Minibinder design against bacterial flagellar FliJ

The starting design was an 82-residue helical minibinder that laid its first and third helices across a helical face of the target, the flagellar protein FliJ. No binding was measured here; every structure and outcome was predicted.

Target sequence: MQVGAATVMELEDASARVAAVGEELEAIEGQLIRLTREGSAGERSLDSVIEELASLVTRLPTAYTTLQECLERRDVTYELVTSVGELHKRVVWLYRRLQLEQVFFSKLRLERTLRDVLYRQILETYDEFSSLEEKEAHLRALSETALASELLKRQDGGEQ

Starting design: MIQTLEELIDELFEERKKAALKMAKEVDEEYDEEDEKEDVEVYEELFKEAKKKIKNLDELYKKEQEVFDKFFDYQYKKLMKR

Folding the sequences together gives this model.
């Protein structure tokens, strides 16, 4: 009786653990998509995106280990092996995507920092010109540059 | 030194395309030259349509993320069919 009860609990535990991994991976993917969309839209700070992406990565090793433990059981079924196989592919896919997004948003944060420095350097050089005609000629030479477009807005005081 | 908006668009999308293709090669053991050719064609069509709608830096990042999400979903579905 007690041996049989422990065995039944162990079989149900493995199936429940695999299902829980599936739910965890869906939650991680949902959060990943939300974080990256909000970051790219400027609705969330890049520091926050990078920090939270790193946090999501830390949840994957436990999911991976759980799947491995489920396969090491003597009573594993074909259905369980199939489910674990699919979830294992998903863990690897999410892990690689999280790494890729971490690299991307780190580069994006660096790029924006460098643009702020360039804005200030251009403004300092721009203010050294003695006339509006020289200022306009300088900015026209930079035409179609997104940076030059932003400087024209700031020079006009167009924050309002 | 200073890039035009069109240059920034092309550079960002190319960098992201290369990263996604590299990831597919690392994850999918069956990934071959025909898969890569097909993936490039899908990505370039998504990029072509998105590029028409990008008028400034804010739209660039937003539209690029939308393209990347769609492309990644396409690649994932192909992986899971194997």
């Amino acid at each position: 009786m007690q041996v049989g009860a422990a065995t039944v609990m162990e079989l149900e535990d493995a199936s429940a653990r695999v299902a829980a991994v599936g739910e965890e991976l869906e939650a991680i993917e949902g959060q990943l998509i939300r974080l990256t969309r909000e970051g790219s839209a400027g609705e969330r700070s890049l520091d926050s995106v990078i920090e939270e992406l790193a946090s999501l990565v830390t949840r994957l090793p436990t999911a991976y280990t759980t799947l491995q433990e489920c396969l090491e059981r003597r009573d594993v079924t074909y259905e369980l092996v199939t489910s674990v196989g699919e979830l294992h592919k998903r863990v690897v896919w999410l892990y690689r995507r999280l790494q890729l997004e971490q690299v991307f948003f780190s580069k994006l944060r660096l790029e924006r920092t460098l643009r702020d420095v360039l804005y200030r350097q251009i403004l300092e050089t721009y203010d050294e010109f003695s006339s509006l005609e020289e200022k306009e000629a300088h900015l026209r030479a930079l035409s179609e540059t997104a940076l030059a477009s932003e400087l024209l807005k700031r020079q006009d005081g167009g924050e309002q | 030194m200073i890039q035009t908006l069109e240059e920034l668009i092309d550079e960002l999308f190319e960098e992201r395309k290369k990263a996604a293709l590299k990831m597919a090669k690392e994850v999918d053991e069956e990934y071959d030259e025909e898969d890569e050719k097909e993936d490039v064609e899908v990505y370039e069509e998504l990029f072509k349509e998105a590029k028409k709608k990008i008028k400034n830096l804010d739209e660039l990042y937003k539209k690029e993320q939308e393209v990347f999400d769609k492309f990644f979903d396409y690649q994932y579905k192909k992986l899971m069919k194997r």

Binder Ala19, Met23, Val27 and Phe72 covered a nonpolar patch around target Trp93 and Leu100. Nearby, binder Glu15, Arg16, Glu26 and Asp69 formed salt bridges with target Lys107, Glu101, Arg96 and Arg37/Arg97, respectively. At each step, a script made changes to the running best, initially this design.

Step 1. Q65P/M80L was predicted to impair engagement with the target severely, and no reliable pose emerged. Binder Gln65 had hydrogen-bonded to target Ser40 and Glu101, while Met80 had rested against target Glu86 and Lys89. Proline cannot make those bonds and may have distorted the third helix, although the two changes were not separated.

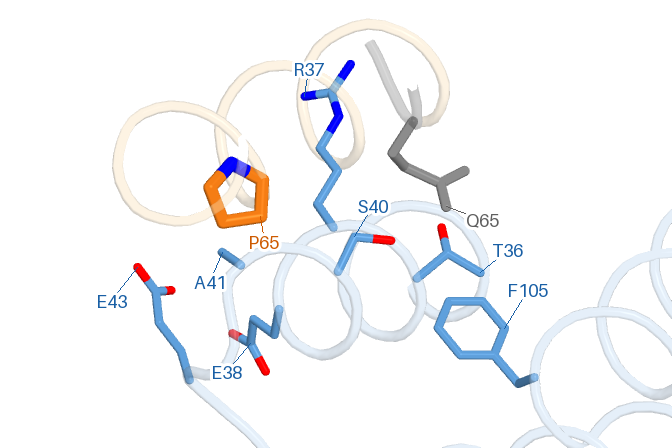
Q65P near target Thr36, Arg37 and Ser40, with the old side chain gray, the new one orange and target residues blue. The close-ups each come from a single predicted structure, whose polar contacts are dashed; the description keeps to bonds found in a majority of the models.

Step 2. The modelled interface for L8D/M23F was far worse than that of the running best, with its placement uncertain. Binder Leu8 had only grazed target Glu111, but Met23 had nestled against target Trp93, Arg96 and Leu100. Aspartate near a glutamate could have been repelled, or the rigid ring could have fitted poorly.

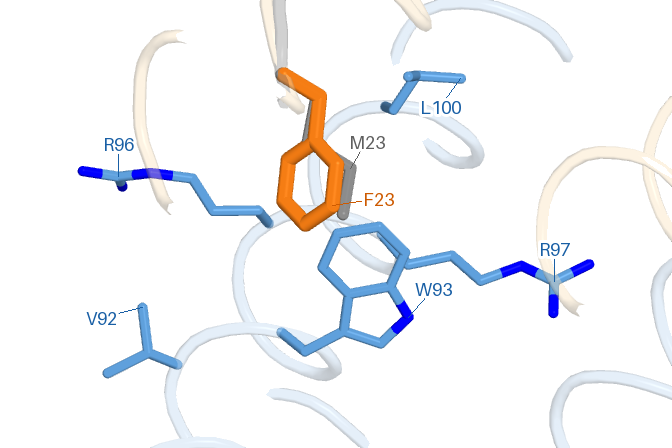
M23F beside target Trp93, Arg96 and Leu100.

Step 3. For L57F/F72Y, the prediction was greatly weakened binding and no dependable pose. Binder Leu57 had brushed target Arg115, whereas Phe72 had lain against target Trp93, Arg97 and Leu100. Burying a hydroxyl in that patch may have been costly, as may the extra bulk at 57.

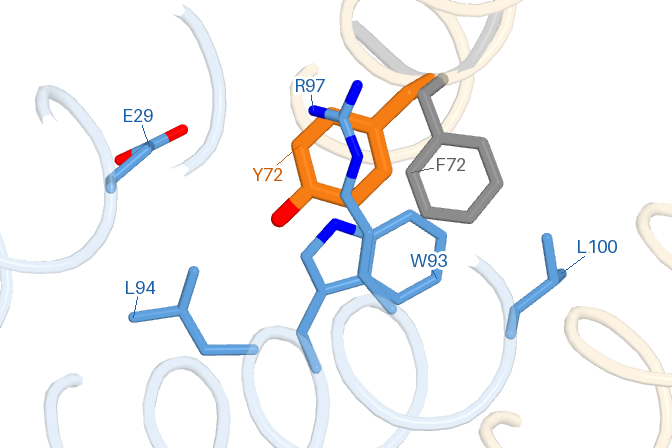
F72Y beside target Trp93, Arg97 and Leu100.

Step 4. Swapped into the running best, F68Q/L79Y boosted predicted binding, and both changes were carried forward. Binder Leu79 had touched only target Trp93; tyrosine also reached Lys89, adding packing and a backbone hydrogen bond. Binder Gln68 gave up phenylalanine's contact with target Glu101, and Asp69 no longer sat near that like charge. Broader packing at 79 or reduced repulsion could explain the gain.

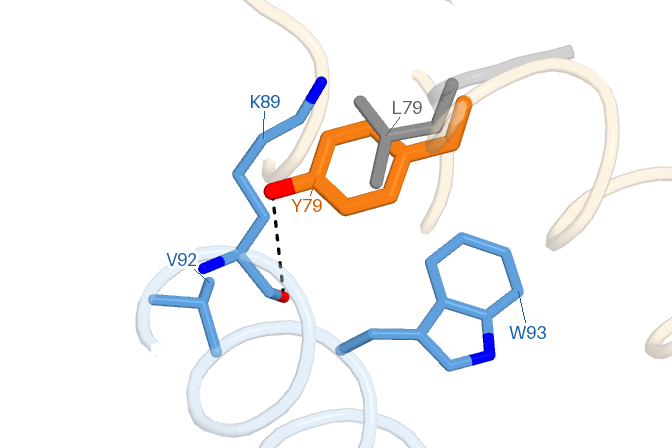
L79Y beside target Lys89, Val92 and Trp93.

Step 5. With Y61V/E64D introduced, predicted affinity fell sharply and the binder could not be placed reliably. Binder Tyr61 had leaned on target Leu108, while Glu64 had scarcely met target Phe104. Valine probably lacked the reach, and both replacements suit helices less well.

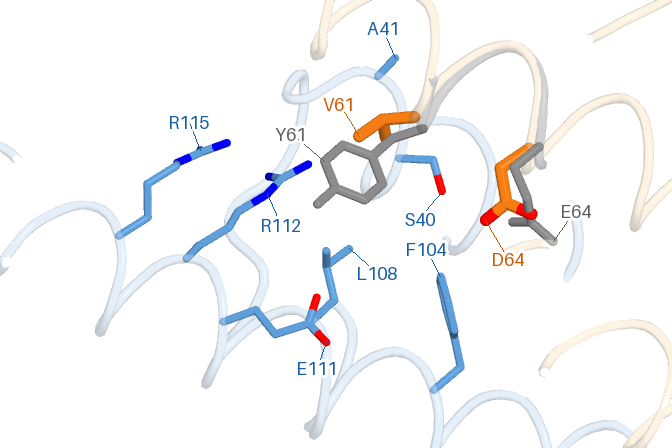
Y61V/E64D near target Phe104 and Leu108.

Step 6. A19V/E26W was expected to impair engagement heavily, leaving the pose unresolved. Binder Ala19 had sat against target Leu100, where branched valine may have been too large. Tryptophan at 26 also removed the charge that had paired with target Arg96.

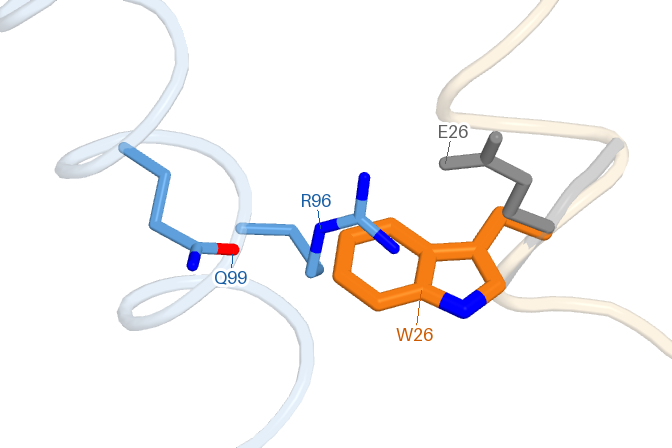
E26W near target Arg96 and Gln99.

Step 7. The computed interface for R16L/Y61L was much poorer than that of the running best and had no settled geometry. Binder Arg16 had paired with target Glu101 and lain against Phe104; leucine could not supply the charge. At binder position 61, another aliphatic residue displaced the ring beside target Leu108, again with a second change obscuring its role.

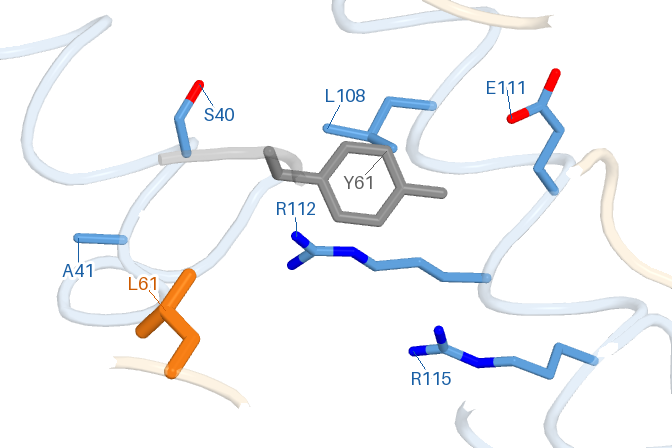
Y61L near target Ser40 and Leu108.

Step 8. Q3F/R82W drew a prediction of much weaker binding. Both binder positions lay in terminal loops with only glancing contacts. Phe3 stayed marginal, while Trp82 gained packing on target Glu86. Elsewhere, binder Met23, Val27 and Lys62 lost contacts with target Leu100, Arg96 and Ala41, respectively, suggesting a shift, but these differences did not readily explain so large a drop.

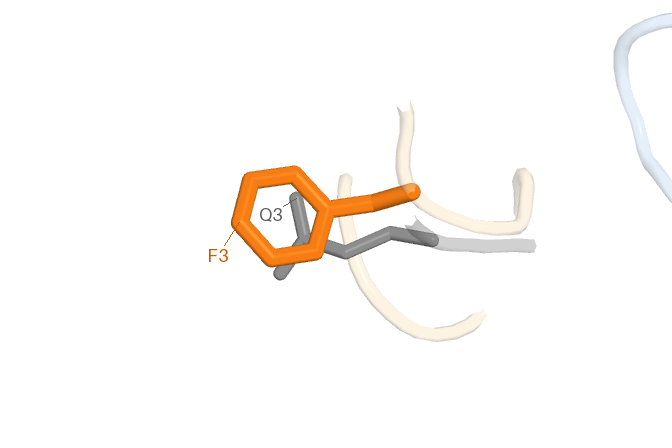
Q3F, with no target residue close enough to be drawn.

Step 9. Placed in the running best, Q65N/Y76K strengthened predicted binding, and both changes were kept. Binder Asn65 traded glutamine's hydrogen bond with target Ser40 for bonds to the side chain and backbone of Thr36. Binder Lys76 lost tyrosine's contact with target Arg90 but stayed against Trp93 and formed a salt bridge with Glu29. The shorter amide and the new charge both appeared well matched, though neither was tested alone.

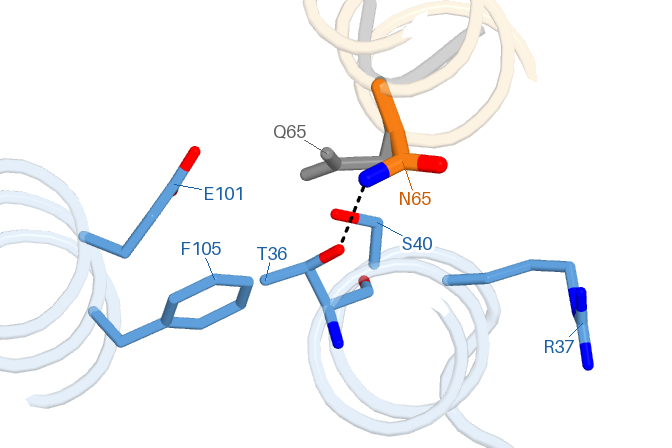
Q65N beside target Thr36, Arg37 and Ser40.

Step 10. With E26Q/K76H in place, predicted affinity dropped steeply. Binder position 26 by then only skimmed target Arg96, before and after the change. His76 still touched target Trp93 but lost the salt bridge to Glu29. Histidine is shorter than lysine and mostly neutral, making that loss the likelier cause.

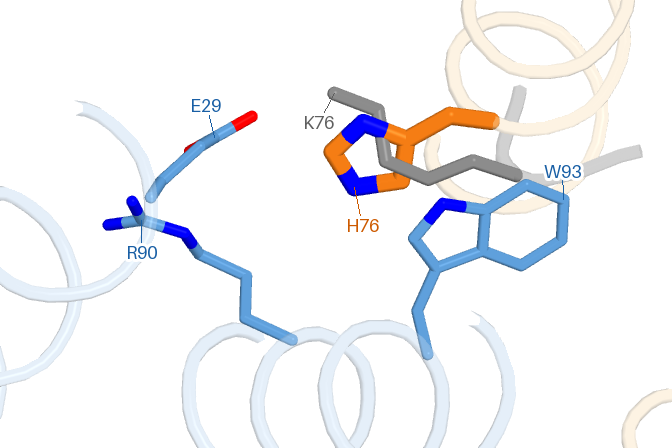
K76H near target Glu29, Arg90 and Trp93.

Step 11. E15D/R16Y was predicted to damage engagement badly. Binder Asp15 kept its charge but hardly reached target Lys107, losing glutamate's salt bridge. Binder Tyr16 settled against target Leu100 instead of Glu101 and Phe104, and Leu12 also left Phe104. New packing apparently could not make up for two broken ion pairs.

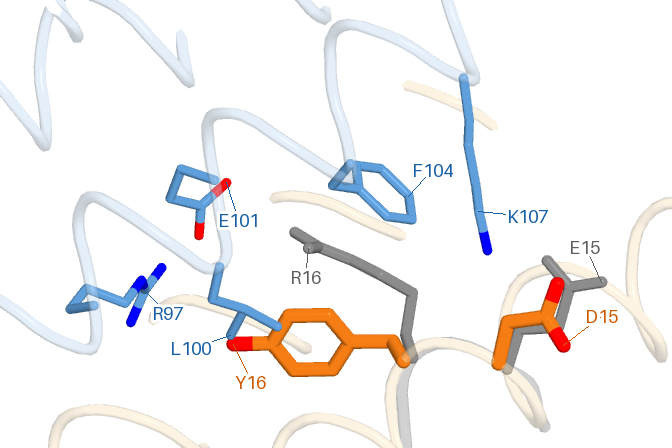
E15D/R16Y near target Leu100, Glu101, Phe104 and Lys107.

Step 12. The predicted interface for L8F/N65M fell far short of that of the running best. Binder position 8 went from a marginal contact to packing on target Glu111. Met65 covered target Thr36, Arg37, Ser40 and Phe105 but lost asparagine's hydrogen bonds to Thr36. This polar pocket seemed to favor hydrogen bonding over bulk, although Phe8 may have contributed.

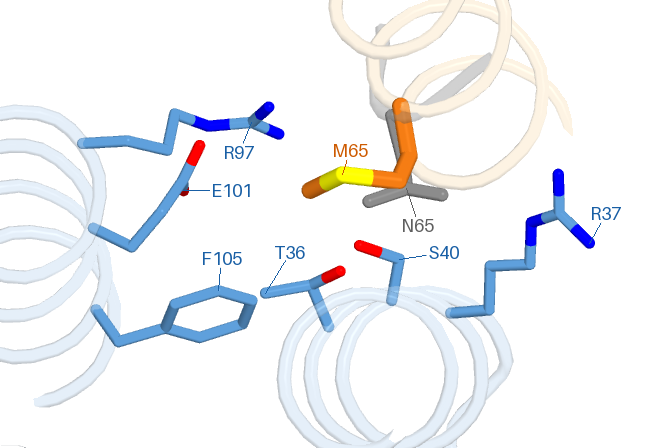
N65M near target Thr36, Arg37, Ser40 and Phe105.

Step 13. For E15Y/D58Q, the forecast was far weaker binding, without a trustworthy pose. Binder Glu15 and Asp58 had paired with target Lys107 and Lys153, respectively. Neutralizing both probably cost more than was gained by removing the repulsion between Asp58 and target Glu150.

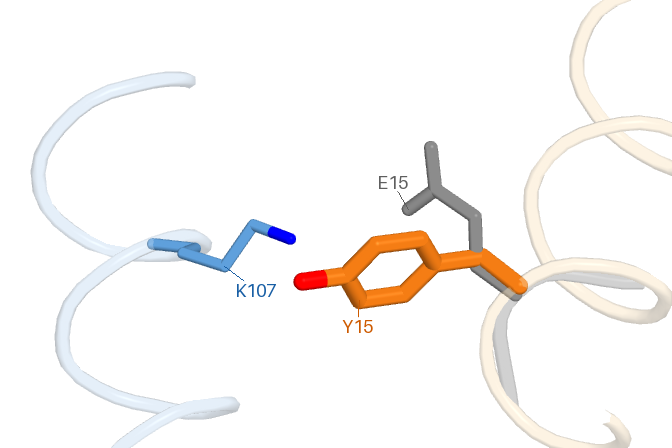
E15Y beside target Lys107.

Step 14. Added to the running best, I2V/M23F reduced predicted binding. Binder Val2 kept contact with target Leu147 but lost Thr145, and Gln3 lost its backbone hydrogen bond with target Ala146. Binder Phe23 touched the same target residues as methionine: Trp93, Arg96, Arg97 and Leu100. The loosened N-terminus offered the clearer explanation, though both variants carrying Phe23 fared worse.

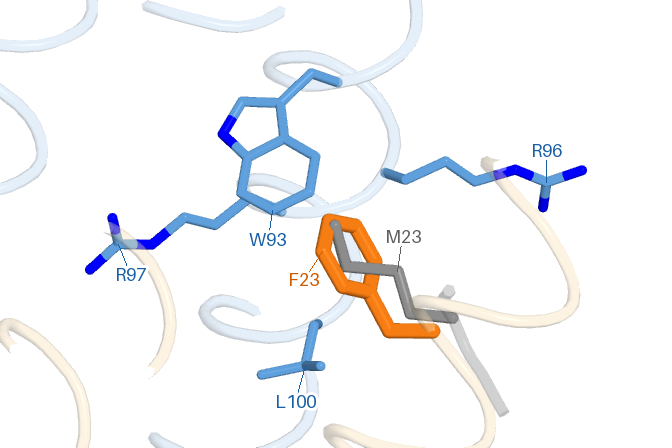
M23F against target Trp93, Arg96, Arg97 and Leu100.

Step 15. With N56M/D69E introduced, computed affinity plunged and no convincing pose remained. Binder Asn56 had only brushed target Ser149, while Asp69 had formed a salt bridge with target Arg97. Longer glutamate may have misplaced the charge, or methionine may have disturbed the loop; the contacts did not settle this.

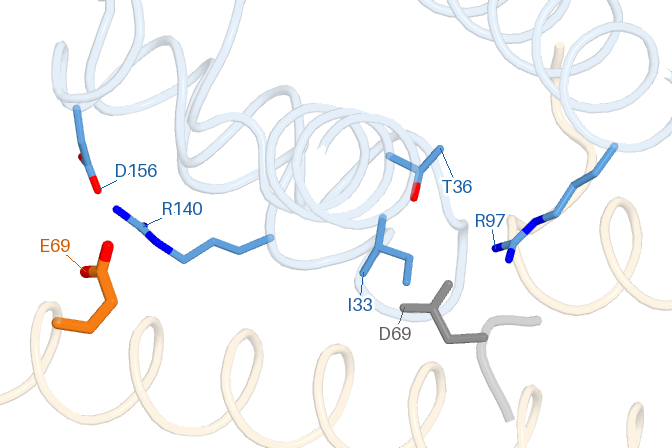
D69E near target Ile33, Thr36 and Arg97.

Step 16. D69S/Y79N was expected to weaken engagement greatly. Binder Ser69 lost the salt bridge with target Arg97. Binder Asn79 lost tyrosine's packing on target Lys89 and Trp93, along with the hydrogen bond. Both smaller side chains kept only faint contacts, so either could have driven the decline.

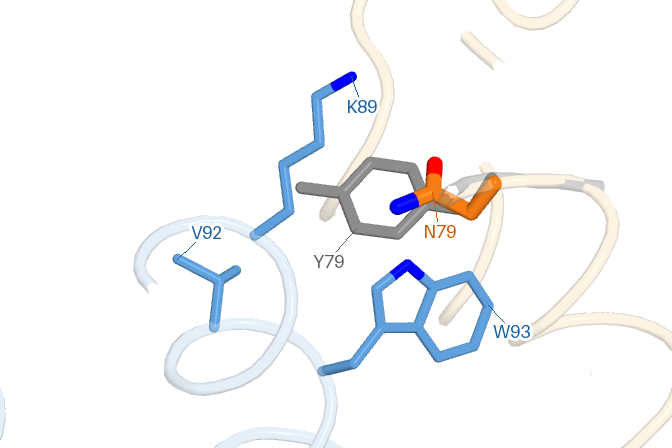
Y79N near target Lys89, Val92 and Trp93.

The best design overall came from step 9 and carried Q65N/F68Q/Y76K/L79Y. It had a confidently modelled interface and was predicted to bind better than the start.

Final design: MIQTLEELIDELFEERKKAALKMAKEVDEEYDEEDEKEDVEVYEELFKEAKKKIKNLDELYKKENEVQDKFFDYQKKKYMKR

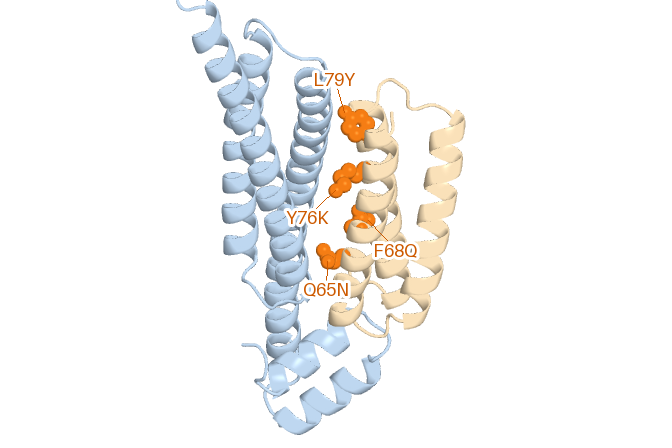
The final complex, with the target pale blue, the binder pale orange and side chains differing from the start as orange spheres.

Because changes always came in pairs, individual preferences remained inferences. The predictions favored a nonpolar center on the binder: small Ala19, flexible Met23 and aromatic Phe72 over the target's Trp93 and Leu100 patch, flanked by tyrosines at 79 for target Lys89 and Trp93 and at 61 for target Leu108. Around it, they favored a short amide at 65 for target Thr36 and complementary charges of suitable length: binder Glu15, Arg16, Asp58, Asp69 and Lys76 facing target Lys107, Glu101, Lys153, Arg97 and Glu29, respectively. They argued against neutralizing or resizing those charged residues, enlarging the central side chains, shrinking the tyrosines, putting proline in the third helix, or trading hydrogen bonds for nonpolar bulk.